# Mutations in a minibinder against an AraC effector-binding domain

The target was an AraC effector-binding domain-containing protein from Hyphomicrobiales.

Target sequence: MLTEPKIITKPAQPYAAIILELTQPEIAETAPPLTDDVIRWVKAKGGKMSGPPFFNYVAFAPGGRMTMQVGMPTTTVLPRDEQVSTGTLPGGRYASLTHTGPYHELHEANMKLGTWVKAQGLTLDGTLVGDCYIGTNRIEIYRKDPGEDPSGDPVTEVAFRLAD

Starting minibinder: MSKLEKKLEKLEKEVKKLIKKTNKEAEKIAKDKKLRKKFFKKVAKLMEKVEDLRKEIDEDDPQMLMMLLEFETFLLAIKHRVQKLVKEQQ

The two are predicted to dock like this:
Amino acid sequence: MLTEPKIITKPAQPYAAIILELTQPEIAETAPPLTDDVIRWVKAKGGKMSGPPFFNYVAFAPGGRMTMQVGMPTTTVLPRDEQVSTGTLPGGRYASLTHTGPYHELHEANMKLGTWVKAQGLTLDGTLVGDCYIGTNRIEIYRKDPGEDPSGDPVTEVAFRLAD
Amino acid sequence: MSKLEKKLEKLEKEVKKLIKKTNKEAEKIAKDKKLRKKFFKKVAKLMEKVEDLRKEIDEDDPQMLMMLLEFETFLLAIKHRVQKLVKEQQ
């Protein structure tokens, strides 16, 4: 189930994340365990999480290659190290919709939102570096997952930051 | 609308249709030898169209390039999903 796309304003959001380069087939086995690693790292640094986990797709390259952040929002920006990066997700206008259902349907959610942005005449916040696209930001926010309530469907927000 | 934009729209429709069909029928496609052979041929053909269109894009259109890169990513994802289901049958 997909909500109708809309424009929302998000505040700037401190975060901690592990950055990795992979292809789409590798995400399901590789990325979710890293969320637990980020959580442990934040706690070990004396920090606090301030919301649900997210994946941020920061770069796309030919051959299905991506750079993504596996992250947790935090209350403050913590000092980074070689394992975990930190920073602030920019606030501003995001095109957003919410998907309720299995994660394999998230491709339809992403395409619906992208089509809607184009149809509205809106511009995504991103640029080209060679034949690669660098975006800030294209986010999946896991607002409800099966680990929290196995009887309920997953709830995932998809949000694309818009250019001003 | 430019010729390139028309090609992109047509490709987008083909990619969406295949993704939607796969999300509904992945197990059926994997189970039937004729359906999965046709599926893998369709994925390969759409991947070739993505590559060809990417070569036609001037480097000053980041949104069009992003759409093509996204199509490639999603085609690989559904290909992998069907491949995994085929392996699980054996």

All structures and changes in binding reported here were computed, not measured.

## Step 1: L69Y and L76H

Together, the binder mutations L69Y and L76H were predicted to weaken binding greatly. On the binder's third helix, L69 had rested against target F60, A61 and P62. Tyrosine kept these contacts, reached target Y133 and hydrogen-bonded to the backbone of target D131, while position 76 remained peripheral. Binder N23 lost target H104, but the contacts did not reveal which mutation was responsible for the decline.

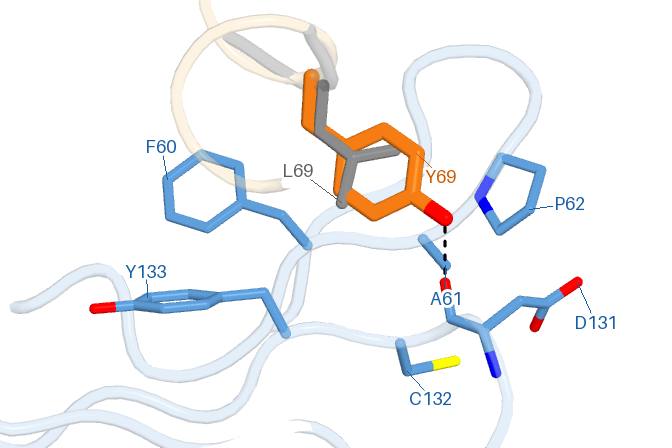
L69Y beside target F60, A61, P62, D131 and Y133, with the old side chain gray, the new one orange and target residues blue. Only one of the repeated predictions is pictured each time, with dashes for its possible hydrogen bonds; a bond that most other predictions lack is treated as absent in the text.

## Step 2: K24R

Relative to the current lead, still the starting design, K24R was likely neutral for binding. This position on the binder's first helix made no lasting target contact with either basic side chain.

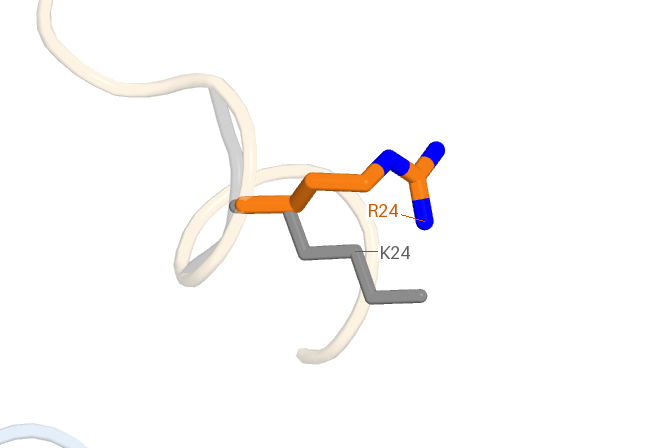
K24R, with no target residue near enough to draw.

## Step 3: E72L

With E72L, the binder was expected to bind much less strongly. The glutamate, on the third helix, had hydrogen-bonded to the backbone of G63 in a target loop. Leucine cannot make that bond, and the variant could not be placed reliably on the target.

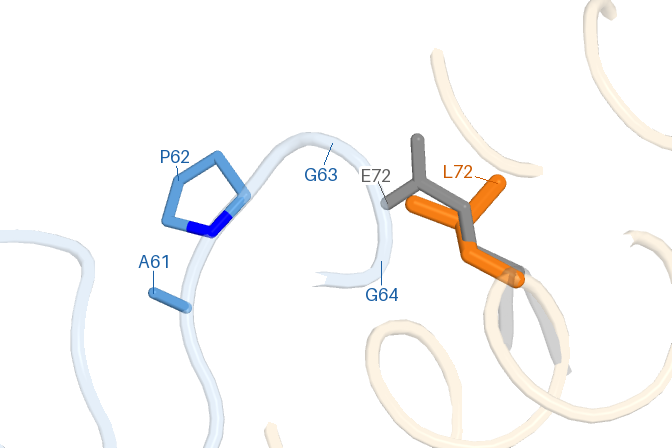
E72L beside target A61, P62, G63 and G64.

## Step 4: V15Y and F74H

The computed effect of V15Y with F74H was unfavorable. Binder position 15 touched target M111 with either side chain. Binder F74 had lain against H107, N110 and M111 on a target helix, whereas histidine retained only H107. Reduced coverage of that helix was a plausible cause, although the mutations were not separated.

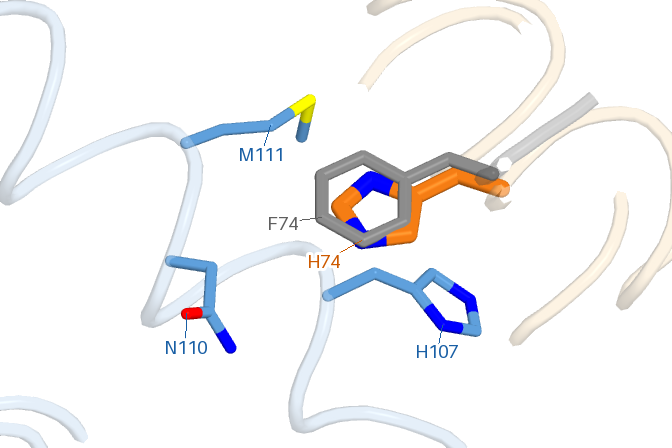
F74H beside target H107, N110 and M111.

## Step 5: P62D

For predicted binding, P62D was strongly detrimental. Binder P62, early in the third helix, had sat against target T127, L128 and Y133, and the variant had no dependable bound structure. A charge may have suited this largely nonpolar patch poorly, or the proline's rigidity may have mattered.

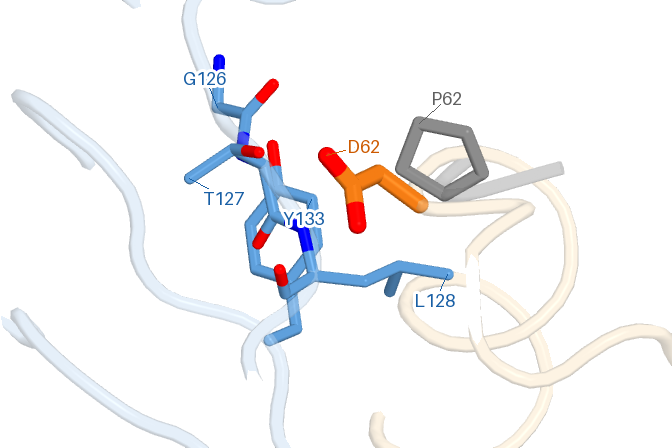
P62D, superimposed on the earlier design's pose, beside target G126, T127, L128 and Y133.

## Step 6: F71I

The F71I variant was predicted to associate less readily than the current lead. Binder F71 had pressed against target M111, which isoleucine only grazed. The smaller, branched side chain probably replaced the ring's broad face poorly.

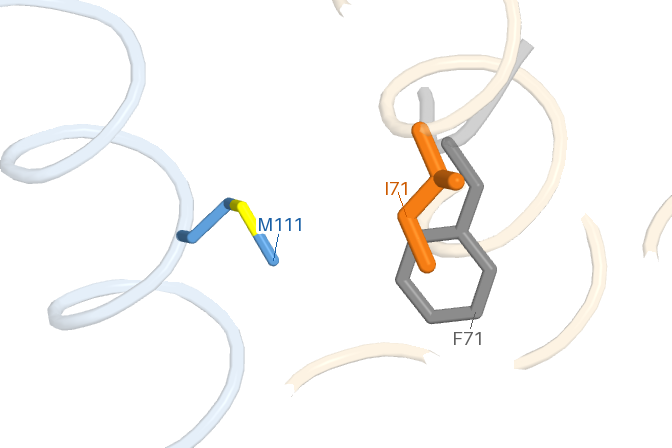
F71I beside target M111.

## Step 7: H80L

H80L probably caused a large loss of affinity in the model. Binder H80, late in the third helix, had leaned on target P25, and no trustworthy pose emerged with leucine. A flat ring may have fitted the proline better, though that contact hardly explained so large an effect.

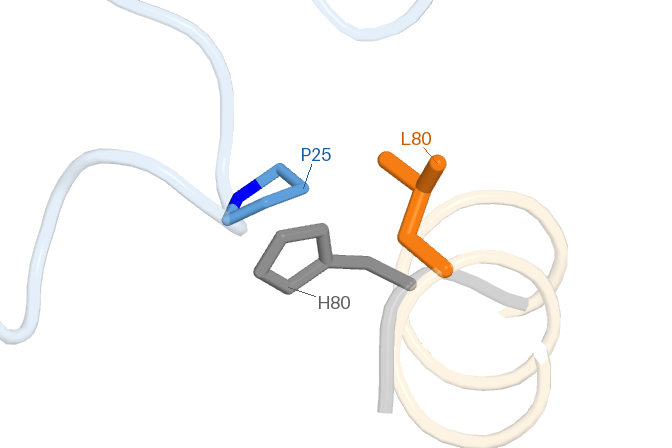
H80L beside target P25.

## Step 8: K16M

K16M was predicted to benefit binding, and the variant became the current lead. On the first helix, lysine had only brushed target M111 and T115, whereas methionine settled against target E108 and M111. Binder E70 also gained contact with target M111, while binder R54 lost target P62. A flexible, uncharged side chain appeared to cover the target's methionine better than one ending in a charge.

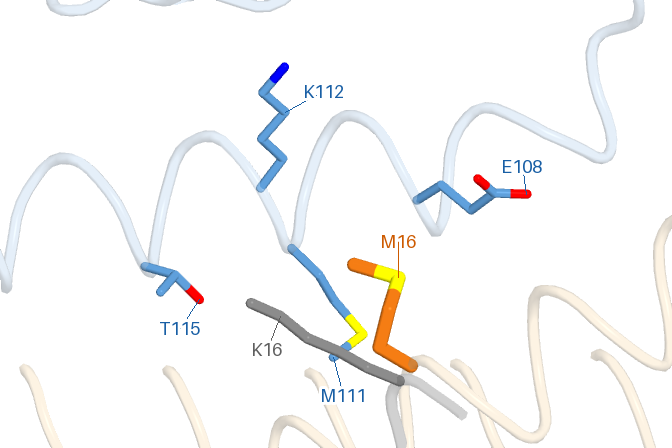
K16M beside target E108, M111, K112 and T115.

## Step 9: F71L

Edited by F71L, the binder was expected to bind less strongly. Leucine still met target M111, but binder E70, E72 and L76 lost contacts with target M111, P62 and G63, respectively. Since isoleucine had also fared worse, the size or shape of the aromatic ring seemed to matter beyond simply reaching M111.

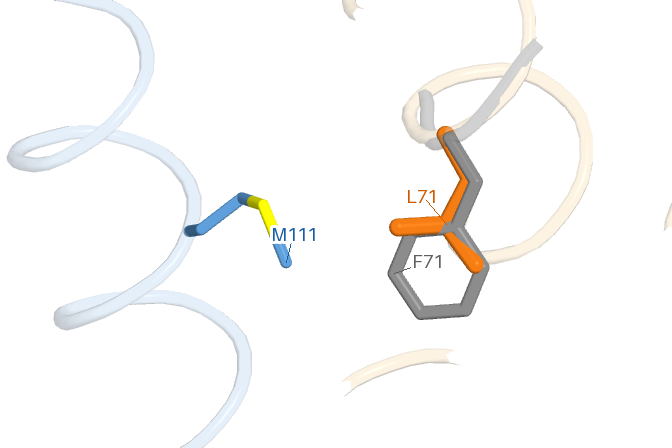
F71L beside target M111.

## Step 10: R81Q

The modelled effect of R81Q on binding was unfavorable. Binder R81 had lain against target H104, which the shorter, neutral glutamine scarcely reached. Arginine's length was probably useful at this end of the third helix.

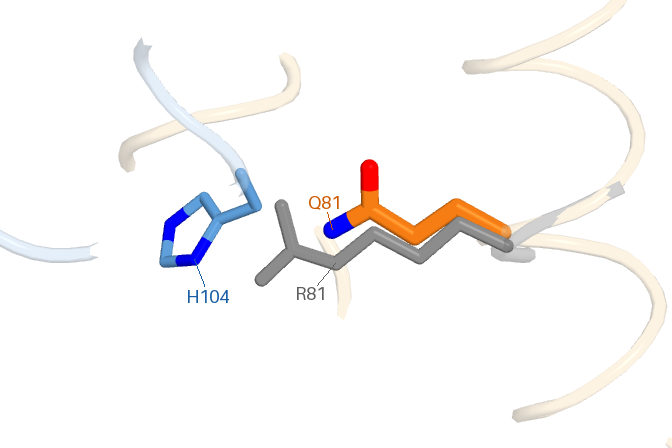
R81Q beside target H104.

## Step 11: M66Y

For predicted binding, M66Y was about neutral, and it was not kept. Tyrosine preserved the methionine's contacts with target F60, Y133 and R138, added target L124 and F160, and hydrogen-bonded to R138. Losses at binder E70 and L76 may have offset these additions.

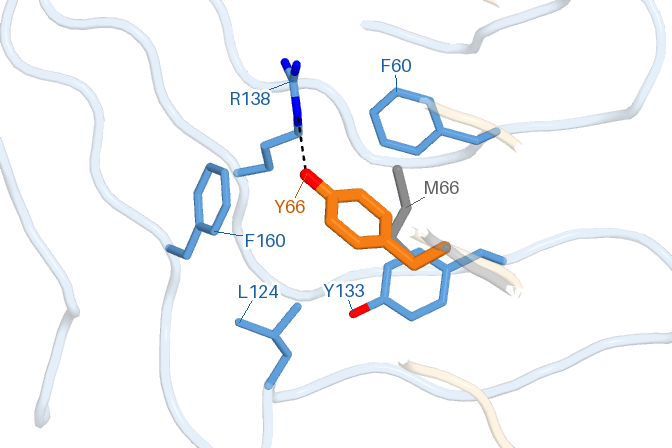
M66Y beside target F60, L124, Y133, R138 and F160.

## Step 12: Q63F and M67I

The variant carrying Q63F and M67I was predicted to associate less readily than the current lead. Phenylalanine extended the contact of binder position 63 from target L124 to V117, K118 and T123. Isoleucine, however, nearly lost the contact that binder M67 had made with target K118, and binder E70, E72 and T73 each gave up a partner. Neither mutation could be blamed individually.

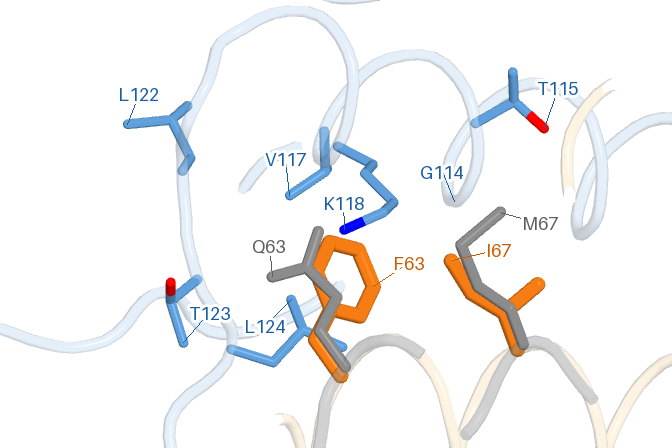
Q63F and M67I beside target G114, V117, K118, T123 and L124.

## Step 13: F74Y

F74Y gave a probable gain in predicted affinity and joined K16M in the current lead. Tyrosine kept the ring against target H107, N110 and M111, so the immediate contacts did not explain the gain. In a later design it also hydrogen-bonded to target R138, suggesting that its hydroxyl suited the polar edge of this site.

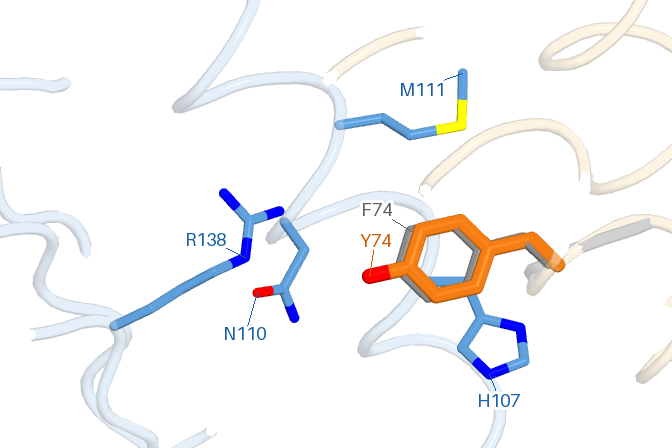
F74Y beside target H107, N110, M111 and R138.

## Step 14: E72L

Relative to the current lead, E72L was predicted to be highly detrimental. This time a bound structure was obtained, with leucine against target G63 and G64, but without the hydrogen bond to the G63 backbone or the contact with target P62. The two results together suggested that this loop needed a polar partner.

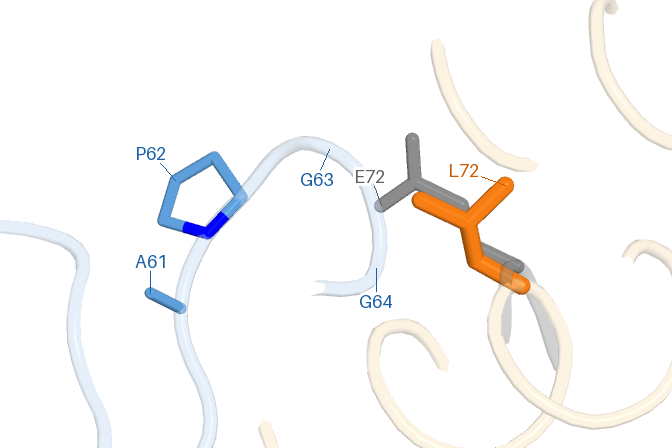
E72L beside target A61, P62, G63 and G64.

## Step 15: L65Q and E70D

With L65Q and E70D, the binder was expected to bind more strongly, and both were carried forward. Binder Q65 kept target L128 but lost D131, while the shorter binder D70 kept the salt bridge to target R138 but left M111. On the first helix, E12 gained a hydrogen bond to target T115 and M16 reached target K112. The binder may have seated itself slightly differently, but neither mutation could be credited alone.

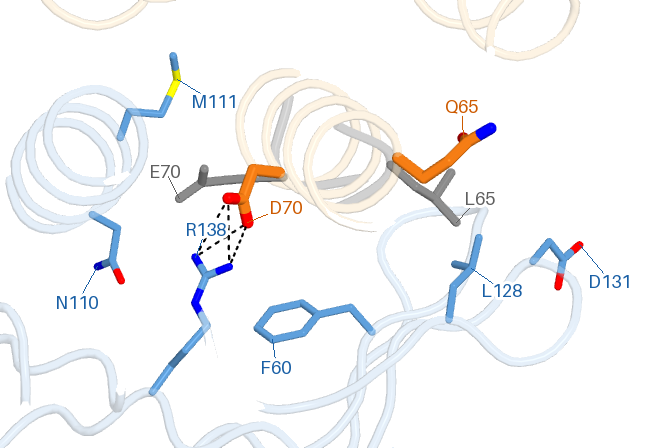
L65Q and E70D beside target M111, L128, D131 and R138.

## Step 16: K24R

On this background, the computed effect of K24R was unfavorable, although it had been neutral earlier. Neither side chain held a target contact. Binder Q63 exchanged a hydrogen bond to target Y133 for one to the backbone of target L122, but this distant change offered no clear explanation.

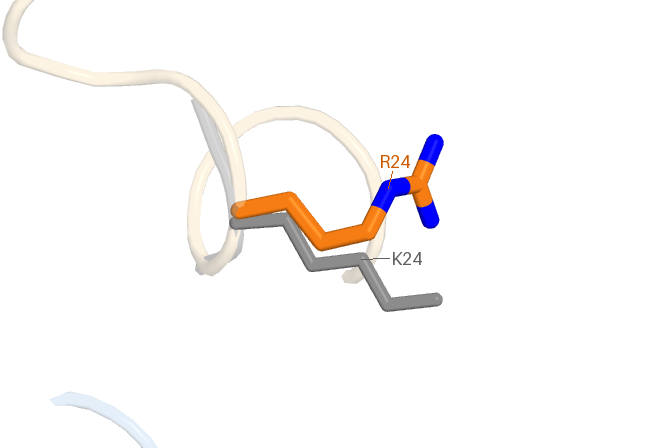
K24R, with no target residue within drawing range.

## Step 17: E12K and Y74G

For predicted binding, E12K with Y74G was severely detrimental, and no reliable complex was obtained. Binder E12 had touched target M111 and hydrogen-bonded to T115, while binder Y74 had covered target H107, N110 and M111 and bonded to R138. Charge reversal, removal of the ring and glycine's tendency to destabilize helices could each have contributed.

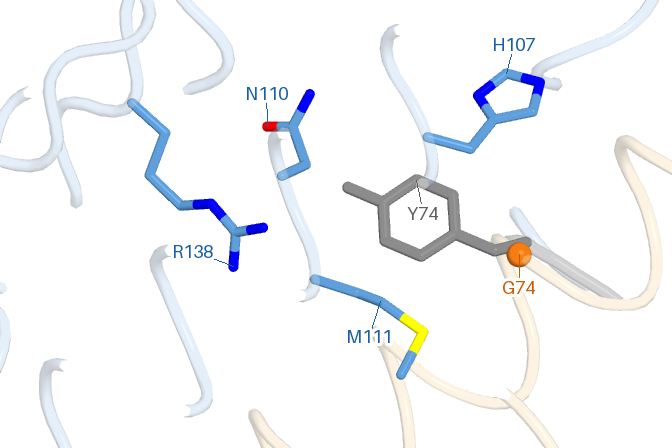
Y74G, superimposed on the earlier design's pose, beside target H107, N110, M111 and R138.

## The design with K16M, L65Q, E70D and F74Y

The best design was that of step 15. It was predicted to bind far better than the starting design, and its interface was modelled with confidence.

Final sequence: MSKLEKKLEKLEKEVMKLIKKTNKEAEKIAKDKKLRKKFFKKVAKLMEKVEDLRKEIDEDDPQMQMMLLDFETYLLAIKHRVQKLVKEQQ

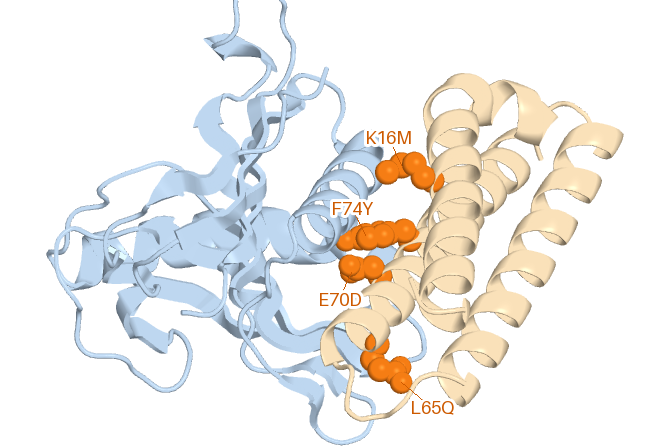
The final complex, with the target pale blue, the binder pale orange and the mutated side chains as orange spheres.

## What this target wants from a binder

The predictions favored close coverage of target M111 and its helix, with methionine at binder position 16, phenylalanine at 71 and tyrosine at 74. They also favored keeping binder E72 for the backbone of target G63, H80 for target P25, the long R81 for target H104, and proline rather than aspartate at binder position 62.

An acid at binder position 70 paired with target R138, and aspartate there was favored together with glutamine at 65. Binder position 66 accepted methionine or tyrosine against target F60 and Y133. Binder E12, M67 and L69 also contributed contacts, but were changed only in pairs, so their individual requirements remained uncertain.

The predictions argued against leucine at binder positions 72 and 80, aliphatic replacements at 71, and shortening 81 to glutamine. Added aromatic bulk at 63, 66 or 69 widened contact without improving any variant that carried it.